Designing an antibody against the Methylomonas UPF0235 protein BJL95_14250

The starting design was an antibody Fv, modeled with its heavy and light chain loops spread across several strands and an adjoining loop of the UPF0235 protein BJL95_14250 from Methylomonas. All structures here were computed rather than measured, so every effect on binding is a prediction.

Target: MSFCAWDGDVLVLNVLGTPSAKRDVIGKPKGAQLKISVTATPEDGKATDHMVRFLAREFGVTIKDIQVVFGQYHINKQLRIRMPKRLPPVVEAELAASASR

Starting design: VH: EVQLVESGPALVKPTQTLTLTCSFSGFSLSTSDLGVSWIRQPPGKALEWLALILYQNGKDYITYSSSLKTRLTISKDTSKSQVVLTMTNMDPVDTATYYCARNVEDRGSGSLIFDLWGRGTLVTVSS VL: QPVLTQPPSASGTPGQRVTISCSGSSSNIGVFGISWYQQVPGTAPKLLIYGNSKRRSGVPDRFSGSKSATSASLAISGLQSEDEADYYCAALILGVKVDTVFGGGTKLTVL

Predicted starting complex, target first:
């Protein structure tokens, strides 16, 4: 089970979030989830909002292109990223591995 | 008072298209982080989830059961407080009670749960 | 293979404790919470337990839920005749799309 896949031109990303971290980081896969750390505190969905802003920059999209399907208030999240212009290396590697299987 | 009520035909002929309406009250699918699912249950058999329309973070999300997605369409009319399910090419095996149910995210687990259910409507597909 | 496996039936006598199991995997119960639904024959299901162990408001405390790594259990203590019903576990599946599955259901008979 992969932590990401294409649904048409949308990249679906299953995330295990870590709020209140020292820095914003796209981390390693853990099972079928990608670990992502953000500096924002978890209260009132603020860590998720911060993560969306961070990922918009990393994927070369605007915050409007990222949808939180579930997990606005929890560490287990699914995000949908419309037409990403860039792919972080861990994502690119996972998509390449899935294509060769 | 929060409630959901299913409506639609009790009898459908094979190959026809079924249209079901879920009329709800006491909540909104345009201002609250909530969703509505359709679930069916053939007589004497298990519950089967069919489709979801979810409003979360100011955006809509729609998804369908993988096995049935080519036959299903879900939509909402927020001005009428209704969710509509359309299922094409009905067959006698589709005879079931059809429920609509409200989805809410449980913040403690991150899961989507069915916290309120309609009473269901029986749809018989005649052979 | 069903994604969530429940025994098809269970039984007990009034006053006894009965448990109903739900076996899943690391991609559902292992990540997300499990919920339990009671369906009295001829009626709609209703939410009983969510987040593995939290009771819906109005549910008697003789109903309890628990979870281990990839399985869950519903326990009913002080069994009563009105507990005779079908019980379904449900979970969100970790995947490409939001997908929720129900277990096959357990018919509880009160003898």
């Amino acid at each position: 089970m992969s932590f990401c896949a294409w649904d048409g031109d949308v990249l679906v990303l299953n995330v295990l979030g870590t709020p209140s971290a020292k820095r914003d980081v796209i981390g390693k896969p853990k099972g079928a989830q990608l670990k992502i750390s953000v500096t924002a505190t978890p209260e009132d969905g603020k860590a998720t909002d911060h993560m969306v802003r961070f990922l918009a920059r990393e994927f070369g999209v605007t915050i409007k292109d990222i949808q939180v399907v579930f997990g606005q208030y929890h560490i287990n999240k699914q995000l949908r990223i419309r037409m990403p212009k860039r792919l972080p290396p861990v994502v690119e590697a996972e998509l390449a591995a899935s294509a060769s299987r | 008072e929060v409630q959901l009520v299913e409506s639609g035909p009790a009898l459908v002929k094979p190959t026809q298209t079924l249209t079901l309406t879920c009329s709800f009250s006491g909540f909104s699918l345009s201002t609250s982080d909530l969703g509505v699912s359709w679930i069916r249950q053939p007589p004497g058999k298990a519950l089967e989830w069919l489709a979801l329309i979810l409003y979360q973070n100011g955006k809509d999300y729609i998804t369908y059961s993988s096995s049935l997605k080519t036959r299903l369409t879900i939509s909402k009319d927020t001005s009428k407080s209704q969710v509509v399910l359309t299922m094409t090419n009905m067959d006698p095996v589709d005879t079931a009670t059809y429920y609509c149910a409200r989805n809410v995210e449980d913040r403690g687990s991150g899961s989507l749960i069915f916290d309120l259910w309609g009473r269901g409507t029986l749809v018989t597909v005649s052979s | 293979q069903p994604v969530l496996t429940q025994p098809p039936s269970a039984s007990g006598t009034p006053g006894q404790r009965v448990t109903i199991s739900c076996s899943g995997s690391s991609s559902n119960i292992g990540v997300f919470g499990i919920s339990w639904y009671q369906q009295v024959p001829g009626t709609a299901p209703k939410l009983l337990i969510y987040g593995n162990s939290k009771r819906r408001s109005g549910v008697p405390d003789r109903f309890s839920g628990s979870k281990s790594a990839t399985s869950a259990s519903l326990a009913i203590s002080g069994l009563q005749s009105e507990d005779e019903a079908d019980y379904y576990c449900a979970a969100l599946i970790l995947g490409v799309k939001v997908d929720t599955v129900f277990g096959g259901g357990t018919k509880l008979t009160v003898l």

Binder residues carry H: or L: and are numbered sequentially along each chain, not by an antibody scheme. Target residues have no prefix.

CDR-H2 lay along the strand from Q67 to F70, with H:K59 against Q67, H:Y61 against V69 and R80, and the H:D60 backbone hydrogen-bonded to Q67. CDR-H3 met the loop from G71 to H74, where H:R107 rested on Y73. The light chain gathered L:F32, L:L92 and L:V98 around F70, while the tip of CDR-L3 made backbone hydrogen bonds to N14 and Q78. Each variant was compared with the baseline, the best design up to that point.

1. H:G108→S was predicted to be neutral. This CDR-H3 position hydrogen-bonded to H74 through its backbone, and serine did the same. A main-chain bond needs no particular side chain, which probably explains the tolerance. The starting design remained the baseline.

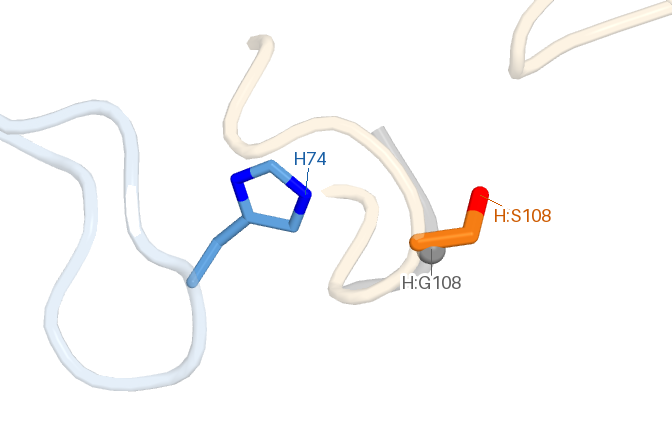
H:G108→S beside H74, with the old residue in gray, the new one in orange and the target in blue. Dashes in these pictures mark polar contacts in a single prediction; only those that persist from model to model count as bonds in the text.

2. H:Q56→W was computed to be unfavorable. The CDR-H2 glutamine had only grazed V68, V69, F70 and Q72, whereas tryptophan packed against V68, V69 and F70. An aromatic ring on hydrophobic residues looks attractive, and the contacts do not explain why it fared worse.

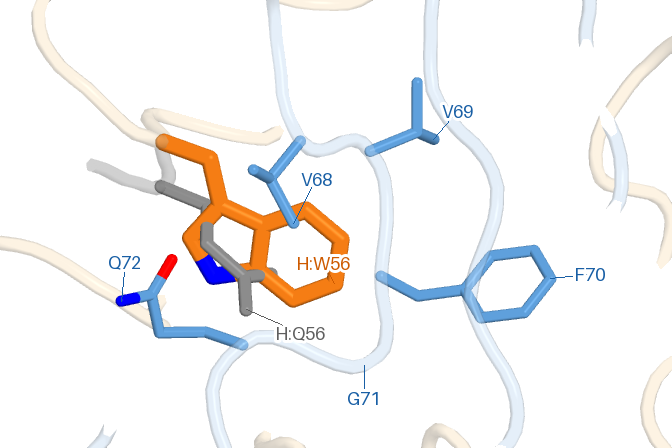
H:Q56→W with the target stretch from V68 to Q72.

3. H:L54→F/H:R107→F came out behind in the prediction. Phenylalanine at H:54 in CDR-H2 skimmed V69 just as leucine had, and at H:107 it took over the packing on Y73. Meanwhile L:L94 lost Q33, and L:G95 lost its backbone bond to N14. The rings thus found no new partners, though neither can be blamed individually.

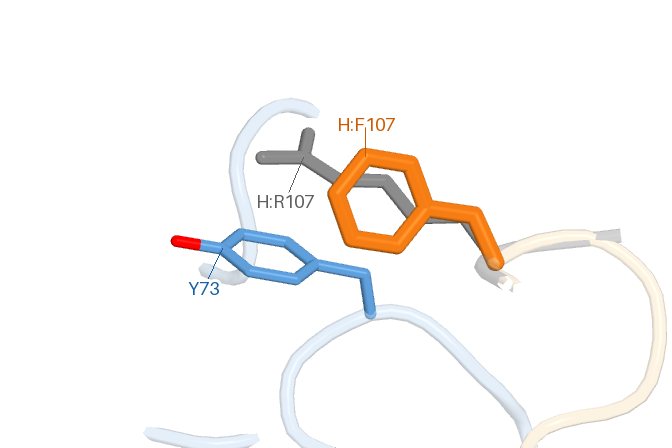
H:R107→F next to Y73.

4. H:D60→W/L:L94→P was predicted to be deleterious. Tryptophan gave up the backbone bond to Q67 and hardly reached that residue. In CDR-L3, proline traded leucine's packing on N14, A32 and Q33 for a backbone bond to N14. These losses may have outweighed a new salt bridge from L:K97 to D7 and a hydrogen bond from H:N57 to the V68 backbone.

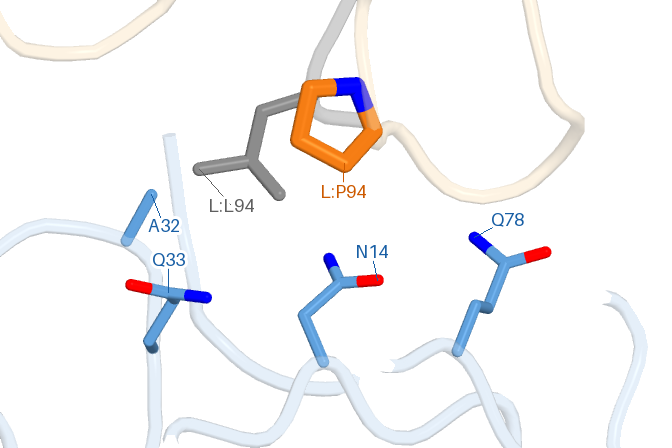
L:L94→P among N14, A32, Q33 and Q78.

5. The prediction for H:Q56→E/H:K59→T was unfavorable. Glutamate stayed at the fringe of V68 and Q72. The lysine had lain along Q67 and hydrogen-bonded to the K64 backbone, but threonine only brushed Q67. Lost reach is a plausible cause, although the added negative charge at H:56 could also have mattered.

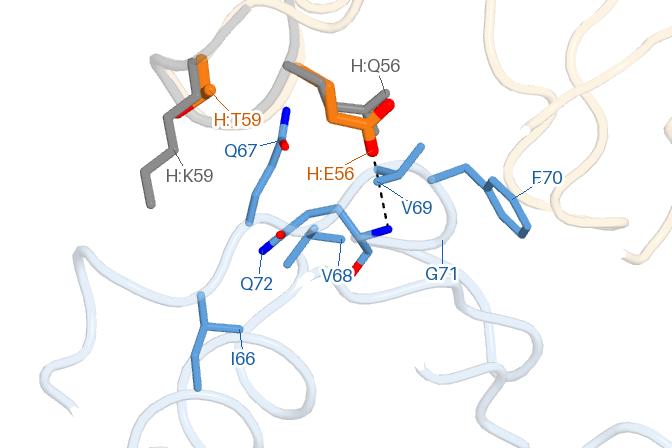
H:Q56→E/H:K59→T along the target from I66 to Q72.

6. L:L94→T/L:V98→L came out level with the baseline and was not kept. Threonine left A32 and Q33, packed on F70 and made backbone bonds to N14 and Q78. The longer leucine at L:98 added V69 to its contact with F70. L:K97 formed a salt bridge with D7, while L:G95 lost its bond to N14. CDR-L3 seems to have exchanged one set of contacts for another of similar worth.

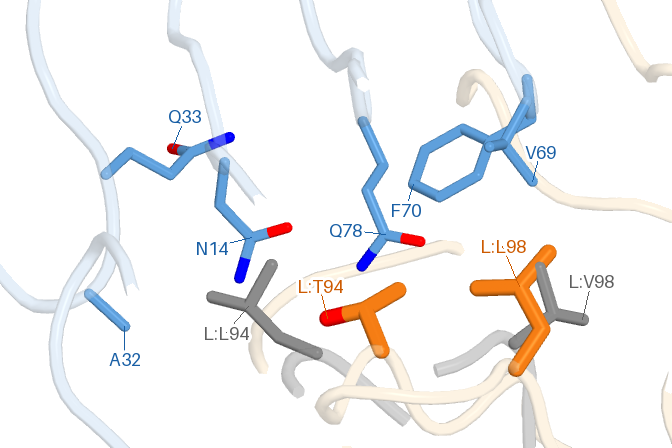
L:L94→T/L:V98→L with N14, A32, Q33, V69, F70 and Q78.

7. H:S109→T/L:L94→T was predicted to be harmless, but brought no gain and was set aside. In CDR-H3, a glancing approach to H74 and N76 became backbone hydrogen bonds to both. L:T94 again moved from leucine's patch to F70, and L:G95 again lost N14. Together with variant 6, this suggested that leucine was not essential at L:94.

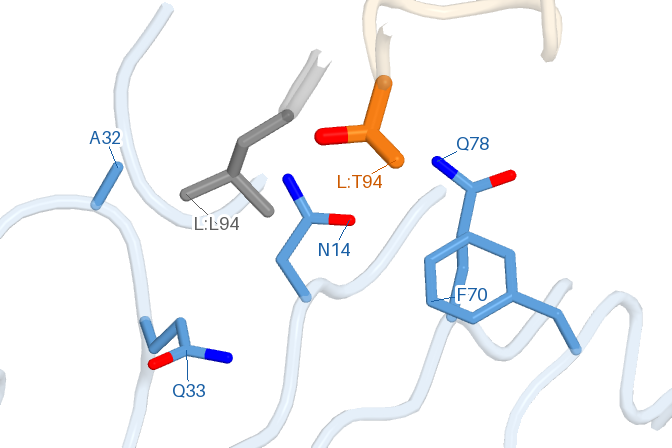
L:L94→T near N14, A32, Q33, F70 and Q78.

8. H:N57→T made no appreciable difference in the prediction. The CDR-H2 asparagine had hydrogen-bonded to Q72, while threonine, with its methyl group, packed on V68 and Q72. Some light chain contacts at N14 and Q33 slipped, and L:V96 gained D7. The bond to Q72 was apparently replaceable, and the baseline stood.

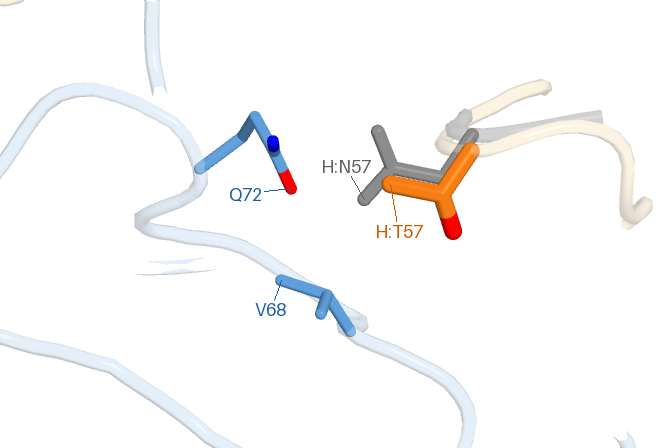
H:N57→T beside V68 and Q72.

9. H:R107→W/L:F32→W was predicted to be harmful. Tryptophan at H:107 lay on Y73, as arginine had. In CDR-L1, the larger ring kept F70 and extended to N76 and K77. L:K97 paired with D7, but H:D60 lost its bond to Q67. As in variant 3, an aromatic at H:107 accompanied a setback, though the second mutation again left the cause open.

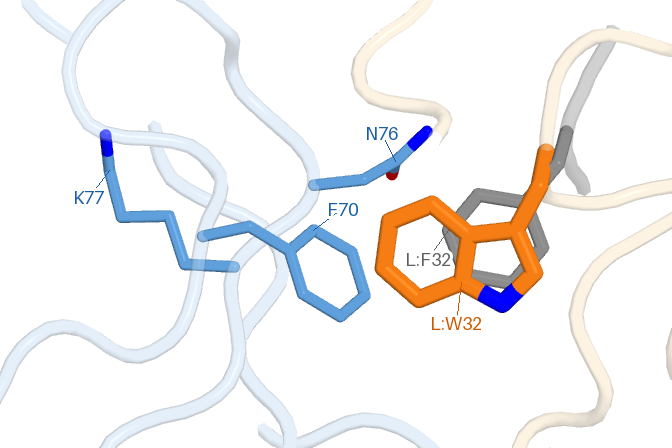
L:F32→W with F70, N76 and K77.

10. H:D60→L was computed to be neutral and was not adopted. The backbone bond to Q67 disappeared, and leucine made only faint contact there. Neither that bond nor the negative charge seemed to matter much, so loss of the bond alone is a poor explanation for variants 4 and 9.

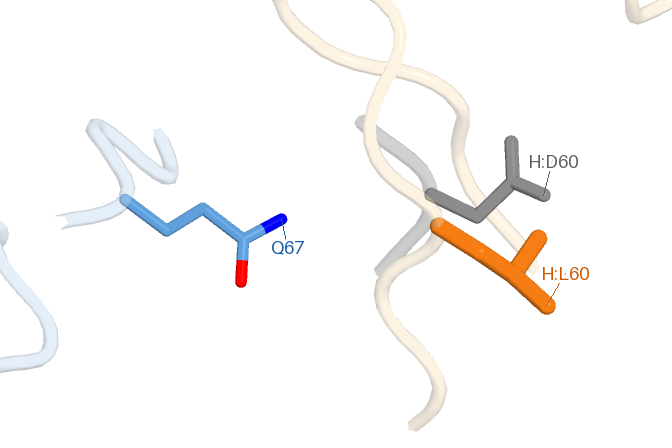
H:D60→L next to Q67.

11. H:Y61→P/L:G95→S neither gained nor lost ground in the prediction. Proline kept V69 and exchanged R80 for Q67, while serine kept the backbone bond to N14 but not to Q78. H:K59 and H:D60 lost their hydrogen bonds, perhaps offset by new ones from H:D33 to Y73 and from H:N57 to D49. The starting design was still the baseline.

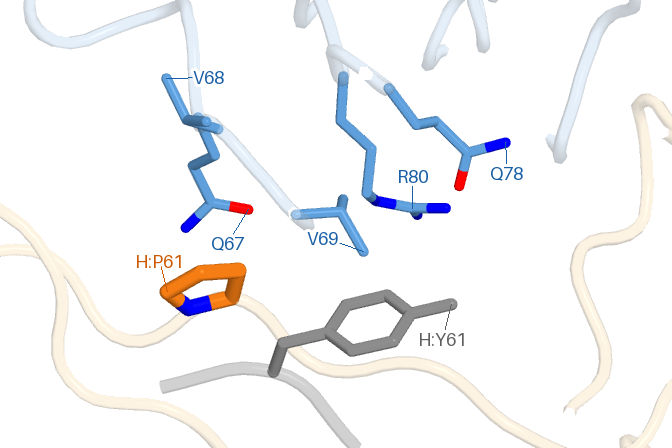
H:Y61→P with Q67, V68, V69, Q78 and R80.

12. H:G110→Y/L:L94→F came out behind in the prediction. The CDR-H3 glycine had scarcely met F70 and H74. Tyrosine packed on F70, G71, H74, N76 and K77 and hydrogen-bonded to the backbone of K77 and Q78. Phenylalanine at L:94 kept leucine's partners. However, L:F32 lost F70, and the backbone bonds of H:D60 and L:G95 to Q67 and N14 disappeared. The added bulk may have displaced useful neighbors, so a well-connected side chain need not mean a better interface.

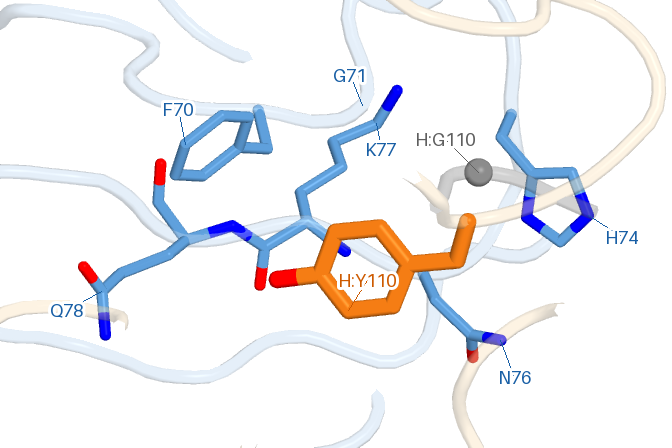
H:G110→Y among F70, G71, H74, N76, K77 and Q78.

13. L:L92→F/L:V96→I was predicted to be beneficial. Phenylalanine kept the contact with F70, now ring against ring. Isoleucine retained V12 and the backbone bond to Q78, and its extra carbon extended the packing to A5. H:D33 also gained a hydrogen bond to Y73. Modest growth of hydrophobic side chains in CDR-L3 may have improved the fit, though their shares cannot be separated. Both mutations entered the baseline.

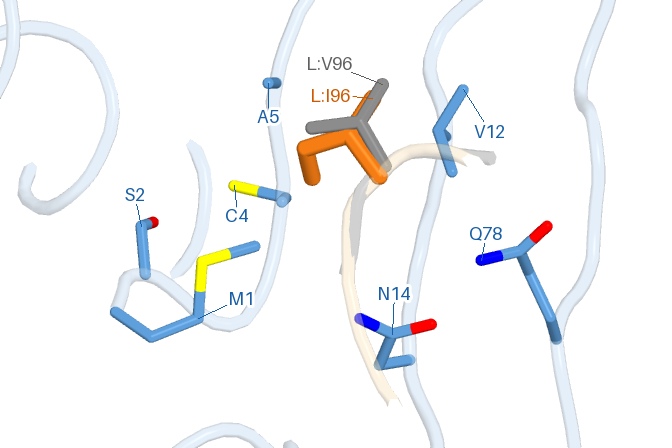
L:V96→I with M1, S2, C4, A5, V12, N14 and Q78.

14. H:R107→D was computed to be favorable and was carried forward too. Arginine's packing on Y73 vanished, and the short aspartate only grazed H74. The new contacts arose at H:Q56, which packed on F70 and hydrogen-bonded to the backbone of G71 and Q72. Removing a long, positive side chain may have let the heavy chain settle against this loop. That reading fits the bulky replacements in variants 3 and 9, although size and charge changed together here.

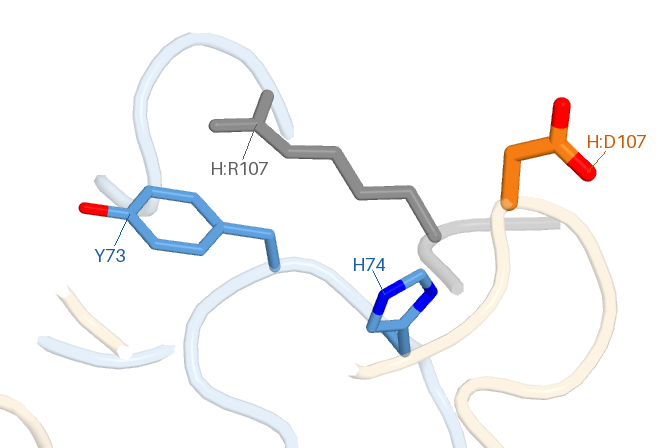
H:R107→D near Y73 and H74.

15. H:G35→I/L:V31→I came out ahead in the prediction, and the binder shifted on the target. Glycine in CDR-H1 had made no lasting contact, whereas isoleucine packed on F70. In CDR-L1, isoleucine kept valine's current packing on Q33 and N76 and added a backbone bond to N76. H:Q56 gave up its recent contacts, while H:D33 took over F70 and the G71 backbone and H:S32 met Y73. Drawing CDR-H1 into the interface plausibly helped, but neither mutation was tested alone. The pair joined the baseline.

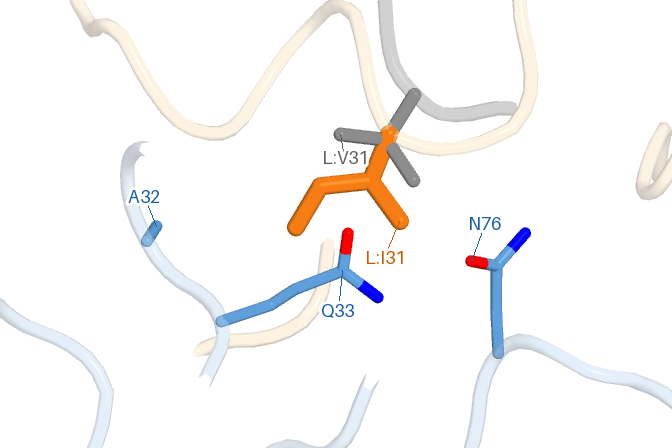
L:V31→I with A32, Q33 and N76.

16. H:D33→E/H:L54→R was predicted to be strongly deleterious. Aspartate had packed on F70 and G71 and hydrogen-bonded to the backbone of G71, Q72 and Y73. Glutamate, just one methylene longer, held no stable contact. Arginine stayed on F70 but replaced leucine's packing on V69 with a bond to its backbone. The binder moved, and H:S32 and H:I35 lost Y73 and F70. A poorer fit to the loop, a charge on the hydrophobic patch, or both could be responsible, and the variant was discarded.

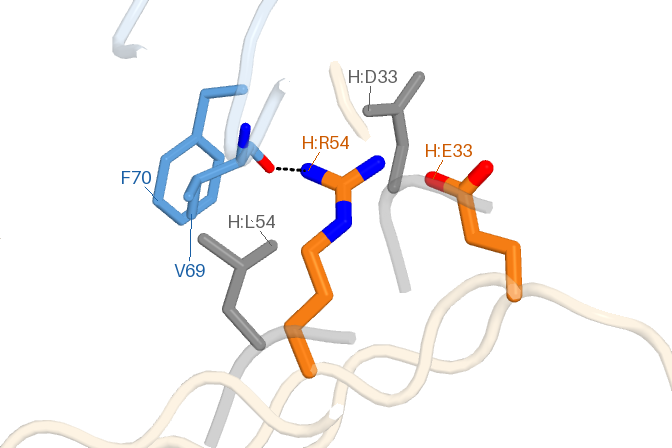
H:D33→E/H:L54→R with V69 and F70, the old binder overlaid on the new pose.

17. H:Y61→V was computed to be highly unfavorable. In this baseline, tyrosine hydrogen-bonded to Q67 and packed on V69. Valine touched V69 and R80 but has no hydroxyl to offer. The pose changed, H:S32 left Y73, and H:D33 lost F70 and its bond to G71. Proline had been tolerated here in variant 11, with another mutation and an earlier baseline, so tyrosine may have become important only in the shifted pose. It was retained.

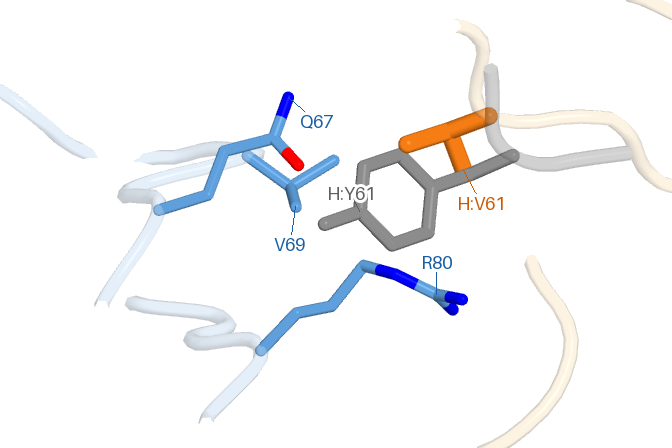
H:Y61→V with Q67, V69 and R80, the old binder overlaid on the new pose.

The best design overall was variant 15, which combined H:G35→I/H:R107→D/L:V31→I/L:L92→F/L:V96→I. It came out far ahead of the starting design in the prediction, and its interface was modeled with confidence.

Final design: VH: EVQLVESGPALVKPTQTLTLTCSFSGFSLSTSDLIVSWIRQPPGKALEWLALILYQNGKDYITYSSSLKTRLTISKDTSKSQVVLTMTNMDPVDTATYYCARNVEDDGSGSLIFDLWGRGTLVTVSS VL: QPVLTQPPSASGTPGQRVTISCSGSSSNIGIFGISWYQQVPGTAPKLLIYGNSKRRSGVPDRFSGSKSATSASLAISGLQSEDEADYYCAAFILGIKVDTVFGGGTKLTVL

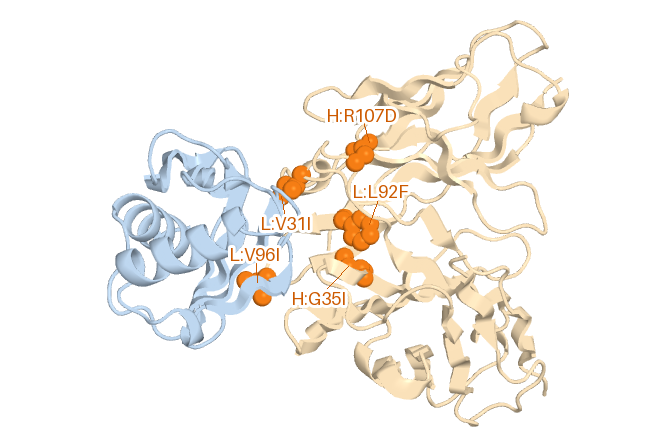
The final complex, with the target in pale blue, the binder in pale orange and the side chains changed from the start as orange spheres.

For this target, the predictions favor a hydrophobic surround for F70, supplied by H:I35, H:L54, H:L112 and L:F32, with the short acidic H:D33 bonding to the backbone from G71 to Y73. They favor tyrosine at H:61 to span Q67 and V69, and aspartate over arginine at H:107. In the light chain, isoleucine suited L:31, against Q33 and N76, and L:96, which finished against M1 and D7. Phenylalanine at L:92 belonged to a favorable pair but was not among the final contacts. Backbone bonds from L:94, L:G95 and H:G110 to N14, Q78 and N76 completed the interface.

The predictions argue against tryptophan at H:56 and against valine at H:61 in the final pose. Less certainly, because these mutations came in pairs, they discourage large rings at H:107 and H:110, a shorter side chain at H:59, a longer acid at H:33 and a charge at H:54. Modest hydrophobic additions around an intact network of backbone bonds were favored over bulk that simply touched more of the target.